Biochemist: What surface does this nanobody cover on its target, a thioesterase domain-containing protein?

The target is: MTDFPLPEGYVPLSRSSPLLELIGPVYCRGHGLQLEIGLRADGRHANGRGTVHGGILATLADIGMGYAMAFASDPPLALITASMHLDYLGAVQVGEWIDVRLEHAKRGRQMAFATVTLQVGERVVARANAVFAVPAG

The starting nanobody is: QLQLVESGGGLVQAGGSLRLSCTASGSPNIMGWFRQGPGKEREFVAYIVVGGGTTYYADSVKGRFTISRDNAKNTLYLQMNSLKSEDTAVYYCAARSYKYGKESDVWGKGTRVTVSS

Here is the predicted structure of the unmutated complex.
Amino acid sequence: MTDFPLPEGYVPLSRSSPLLELIGPVYCRGHGLQLEIGLRADGRHANGRGTVHGGILATLADIGMGYAMAFASDPPLALITASMHLDYLGAVQVGEWIDVRLEHAKRGRQMAFATVTLQVGERVVARANAVFAVPAG
Amino acid sequence: QLQLVESGGGLVQAGGSLRLSCTASGSPNIMGWFRQGPGKEREFVAYIVVGGGTTYYADSVKGRFTISRDNAKNTLYLQMNSLKSEDTAVYYCAARSYKYGKESDVWGKGTRVTVSS
């Protein structure tokens, strides 16, 4: 290996979007409600002090919750983020690996709810909860 | 321009210890060690995130090697304990910076470590 390594089991996230291409590569491991999202922070994600912008953490939280819940269903749900609350609990430095883990999920007929943590190793750096609309339109 | 200077390589008996040093001329975001054994590809050993001190290790060296940094001296260390013949390699200091809108990597010239059985 001639590059700084990924944690075990992570592969490139197959689903892409212009934003995920811009901030990526974004990685994943597991599937459904066990899906984890990963990213090594780099200079594109940083503020002028070398710490990761909170908006990057918010993006990772949103896709971590949304992808996990959408693809845990058969057929997959098309979820729309309605609200998200994020608490920033610690700084992330450029070079650190960010793990996104779903903690809780509940899906009803019209709404879905999830809670996620973002970690660097064992250090929790953010916690989020969100409400998603289940498609009626 | 970032420059890296390694030192501390040498000959050591199996089971012994050795400490490598790498002095940086600038302020990278990540510093680390790679090694290349005889007839092998260069492989990752360990890295440290300069801004917070978070460390990462290859499985083959966990528990035996410790990476650290002296911020005042801008010097990276690799403490290698319980050395095995498989650890024989040229060890390279490496640094990654995210400045001037891009990622750049810089490598040292390497320092040779030979572990005799």

Structural biologist: It covers the target's N-terminal loop around F4, the stretch from R40 into a helix at G43, and a loop running into a strand from V94 to W97. Numbering is sequential along each chain, not an antibody scheme. All structures and effects on binding here are computed, not measured.

Biochemist: What does I30L do in the nanobody?

Structural biologist: I30 rests against target F4 and G95. The variant ranks about level, so the start remains our template, the best design so far. Leucine keeps both contacts, although binder Y47 and Y56 lose their hydrogen bonds to the target backbone.

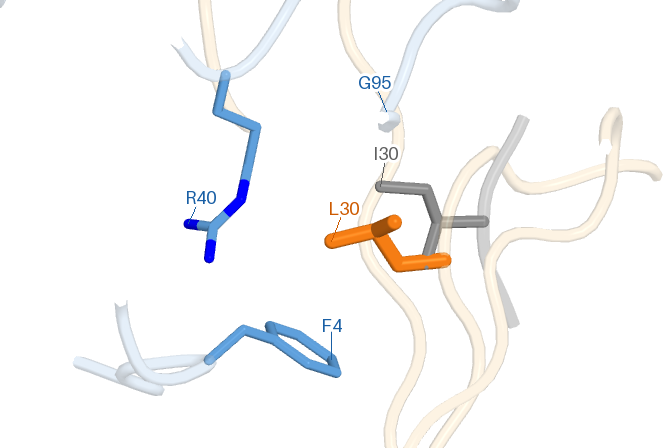
I30L near target F4, R40 and G95, with the old side chain gray, the new one orange and target residues blue. In every panel, a dashed line is a polar contact in that particular model; the discussion ignores those that don't recur across predictions.

Biochemist: And Y47A?

Structural biologist: Y47 touches target F4 and hydrogen-bonds to the backbone of target G95. The substitution is a predicted loss. Alanine still meets F4 but lacks the hydroxyl, so the missing bond probably matters.

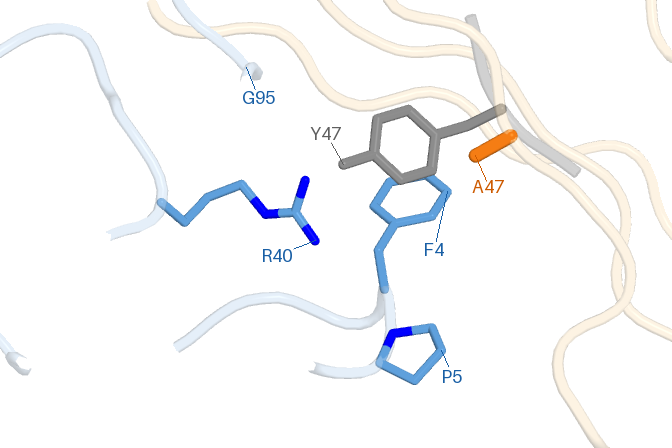
Y47A near target F4, P5, R40 and G95.

Biochemist: What about I30H with Y47V?

Structural biologist: Both original residues contact target F4 and G95. This pair ranks far lower. No reliable bound arrangement emerges, so contacts cannot explain the result.

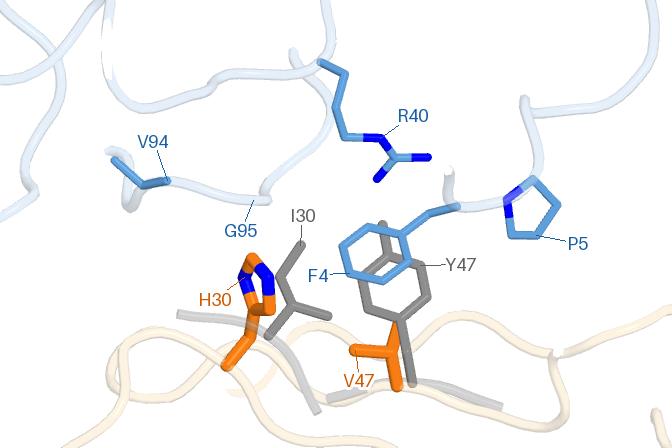
I30H and Y47V near target F4, R40 and G95.

Biochemist: How does N29D with E103K fare?

Structural biologist: N29 lies against target V94, while E103 has no stable partner. This round brings a predicted gain, and both enter the template. D29 keeps the V94 contact, and K103 grazes target D3. A positive charge near that aspartate may help, but neither substitution is tested alone.

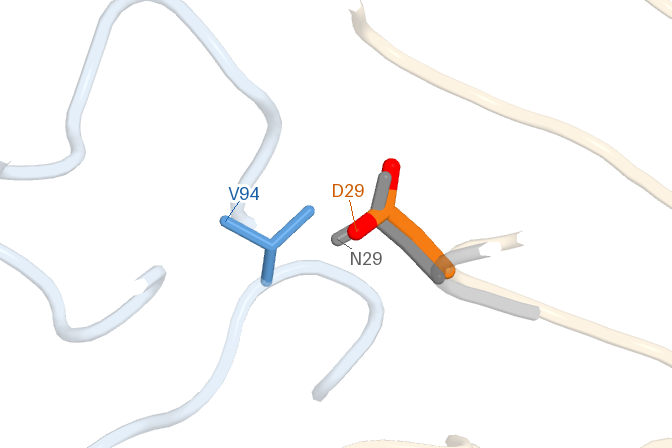
N29D beside target V94.

Biochemist: What happens with R96E?

Structural biologist: Binder R96 forms a salt bridge with target D3 and touches target F4. The modelled interaction gets weaker. Glutamate retains F4 and hydrogen-bonds to target T2, but here it finds no replacement salt bridge, which may explain the loss.

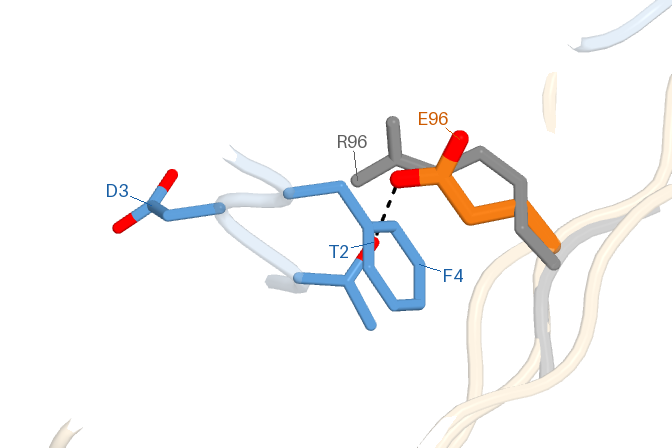
R96E near target T2, D3 and F4.

Biochemist: And I30L on the current template?

Structural biologist: I30 still touches target F4 and G95. This time leucine is computed to be unfavorable. It keeps those contacts, but binder Y56 loses its packing and backbone bond with target W97. The different branching may shift the fit nearby.

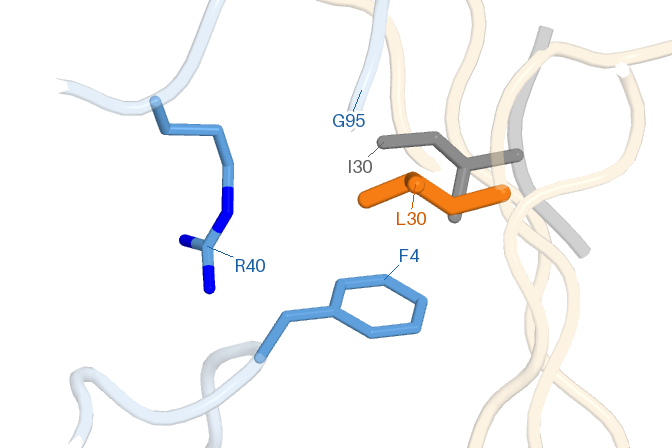
I30L near target F4, R40 and G95.

Biochemist: What does Y98W do?

Structural biologist: Y98 lies across target D42, G43 and V94. Tryptophan ranks higher and joins the template. It touches the same residues, so perhaps its larger ring covers them better, especially at glycine, where the backbone is accessible.

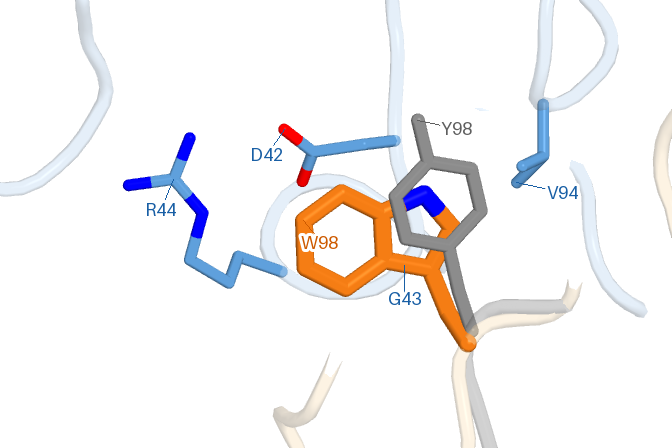
Y98W near target D42, G43, R44 and V94.

Biochemist: How about Y47D with V49A?

Structural biologist: Y47 touches target F4 and now hydrogen-bonds to both R40 and the G95 backbone; V49 sits against target G95 and E96. The pair gives a large predicted loss. D47 gains a salt bridge to R40 but loses the backbone bond, while A49 keeps its partners. Charge pairing apparently cannot make up for two smaller side chains.

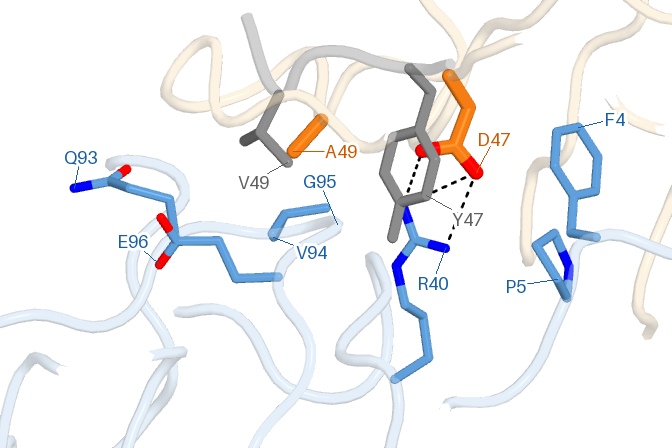
Y47D and V49A near target F4, R40, G95 and E96.

Biochemist: And Y47H with K103R?

Structural biologist: Y47 engages target F4, R40 and G95, while K103 only brushes target D3. The variant is less likely to bind, by the model. Histidine keeps F4 but neither hydrogen bond, and R103 has no lasting contact. Histidine's shorter reach is a plausible cause, though the two effects are not separated.

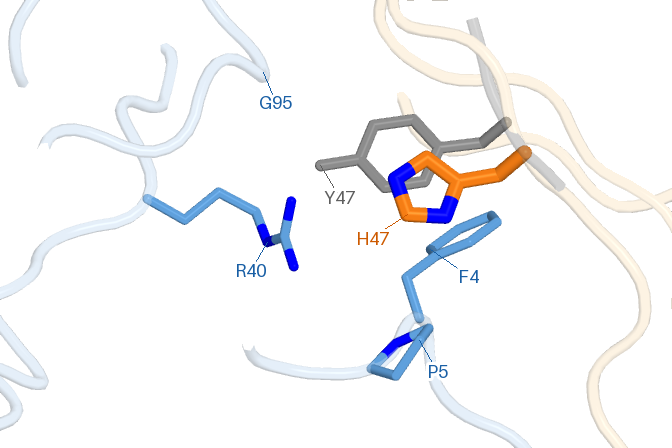
Y47H near target F4, P5, R40 and G95.

Biochemist: What comes of T54Y?

Structural biologist: T54 touches and hydrogen-bonds to target E96. Tyrosine ranks lower. It reaches target V120 and G121 instead, and binder Y47 and Y56 lose their bonds to the target backbone. The ring seems too bulky for threonine's place.

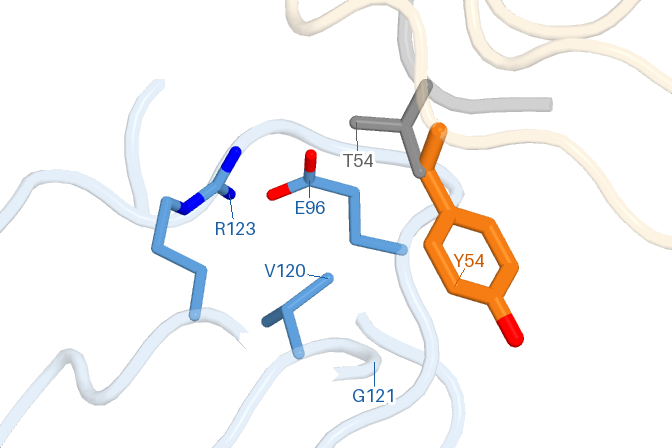
T54Y near target E96, V120, G121 and R123.

Biochemist: And G52S?

Structural biologist: G52 makes no consistent contact with the target. The prediction is essentially unchanged, and the template keeps glycine. Serine touches target Q93 and hydrogen-bonds to target E96, so added contacts need not bring a predicted gain.

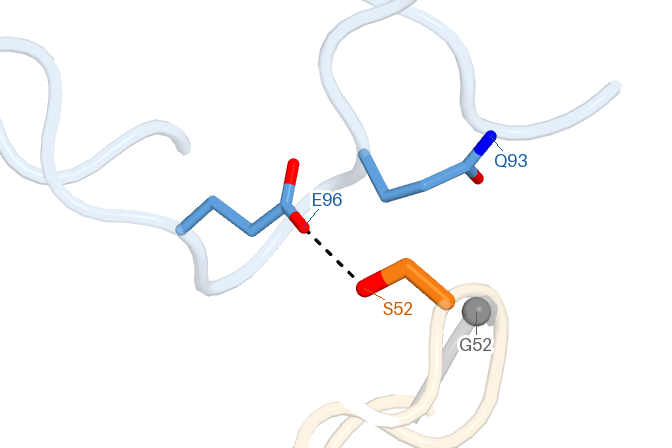
G52S beside target Q93 and E96.

Biochemist: What about R96E with S97L?

Structural biologist: Binder R96 pairs with target D3 and touches F4; S97 has no regular target partner. The combination is computed to be favorable and becomes the template. Binder E96 now forms a salt bridge with target R40, and binder W98 reaches target R44. L97 makes no stable target contact. Since R96E alone ranks lower on an earlier template, leucine may help orient the loop, but W98 is also new since that round.

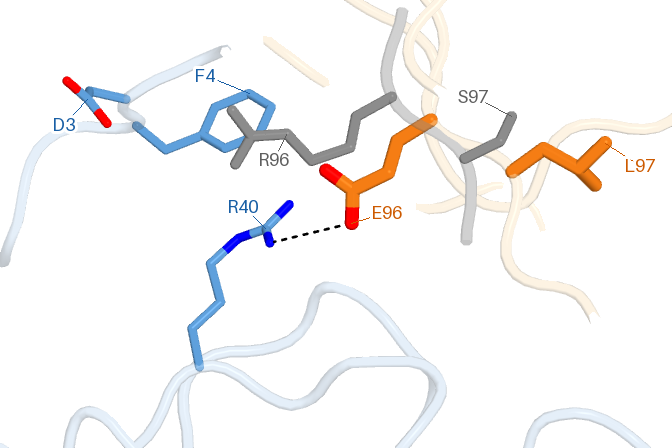
R96E and S97L near target D3, F4 and R40.

Biochemist: How does I30T with Y56R do?

Structural biologist: I30 touches target G95; Y56 lies against target E96 and W97 and bonds to the W97 backbone. The modelled interaction gets much weaker. T30 meets target F4 and bonds to R40, R56 moves to target P7, and binder Y47 loses both hydrogen bonds. A loosened hold on the strand is the likely cause, and either substitution could contribute.

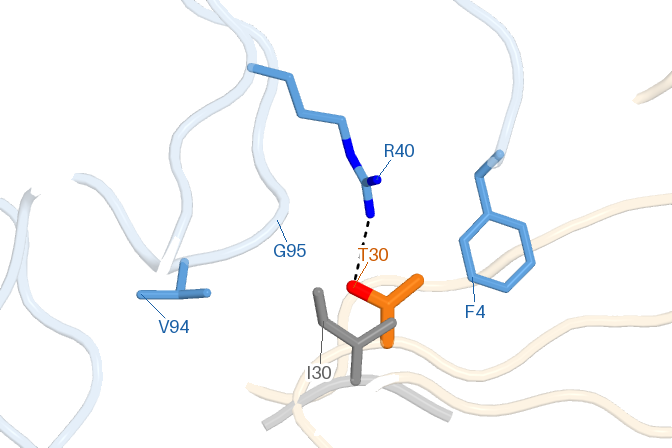
I30T near target F4, R40, V94 and G95.

Biochemist: And V49H with Y56F?

Structural biologist: Between them, V49 and Y56 cover target G95 through W97. The variant is far less likely to bind, by the model, and has no dependable placement. Histidine might crowd the strand, and phenylalanine lacks a hydroxyl, but there are no contacts to check either idea against.

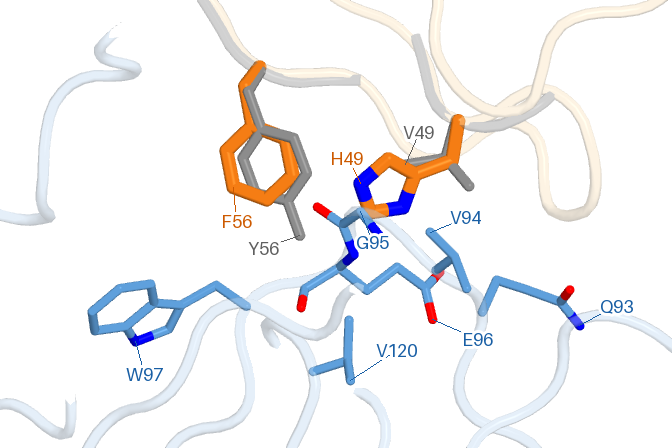
V49H and Y56F, overlaid on the earlier design's pose, near target G95, E96 and W97.

Biochemist: What about Y47V with W98H?

Structural biologist: Y47 engages target F4, R40 and G95, and W98 covers target D42 through R44. The predicted loss is large. Valine retains only F4; histidine touches target D42, G43 and V94 and bonds to the G43 backbone, but leaves R44. Losing tyrosine's bonds and tryptophan's breadth could both matter.

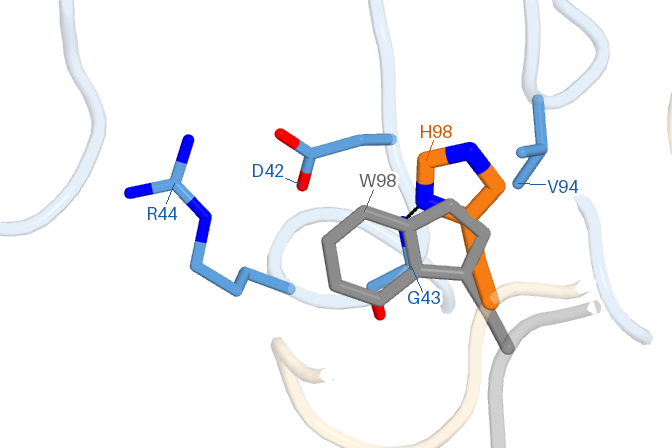
W98H near target D42, G43, R44 and V94.

Biochemist: And W98Y alone?

Structural biologist: W98 rests on target D42, G43 and R44. Restoring tyrosine ranks far lower. It keeps those partners, but binder E96 loses its salt bridge to target R40, and binder Y47 its bond to target G95. Tryptophan may therefore support the fit beyond its own contacts.

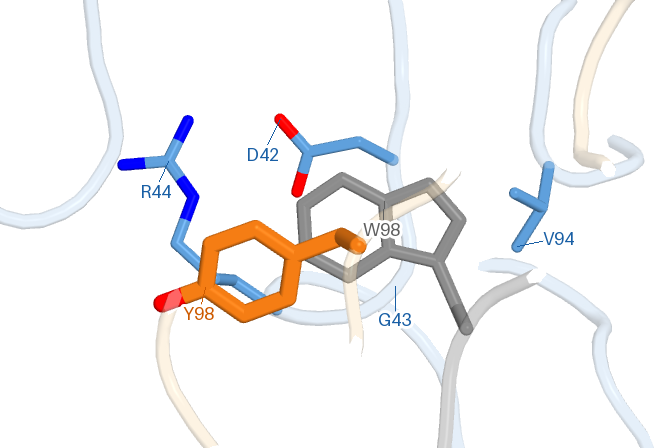
W98Y near target D42, G43, R44 and V94.

Biochemist: Which design ranks highest overall?

Structural biologist: The template carrying N29D, R96E, S97L, Y98W and E103K. It ranks far above the start, and its interface is predicted with confidence.

Its sequence is: QLQLVESGGGLVQAGGSLRLSCTASGSPDIMGWFRQGPGKEREFVAYIVVGGGTTYYADSVKGRFTISRDNAKNTLYLQMNSLKSEDTAVYYCAAELWKYGKKSDVWGKGTRVTVSS

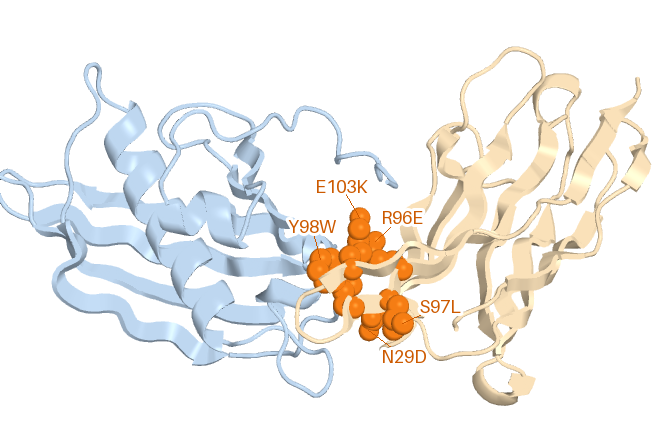
The final complex, with the target pale blue, the binder pale orange and side chains that differ from the start as orange spheres.

Biochemist: So what does this target want from a binder?

Structural biologist: The predictions favor tyrosine at binder position 47, which can rest on target F4 while bonding to R40 and the G95 backbone. Along the target's G95 to W97 strand, they favor keeping the binder's branched, nonpolar I30 and V49, small hydrogen-bonding T54, and Y56 with its bond to the target backbone. They also favor a broad tryptophan at 98 over target D42 through R44, and glutamate at 96 facing target R40 when binder L97 and W98 accompany it. Binder D29 and K103 are supported only as a pair.

They argue against shortening 47, enlarging 54 or trading away bonds to the target backbone, although the evidence for positions 49 and 56 comes only from paired substitutions.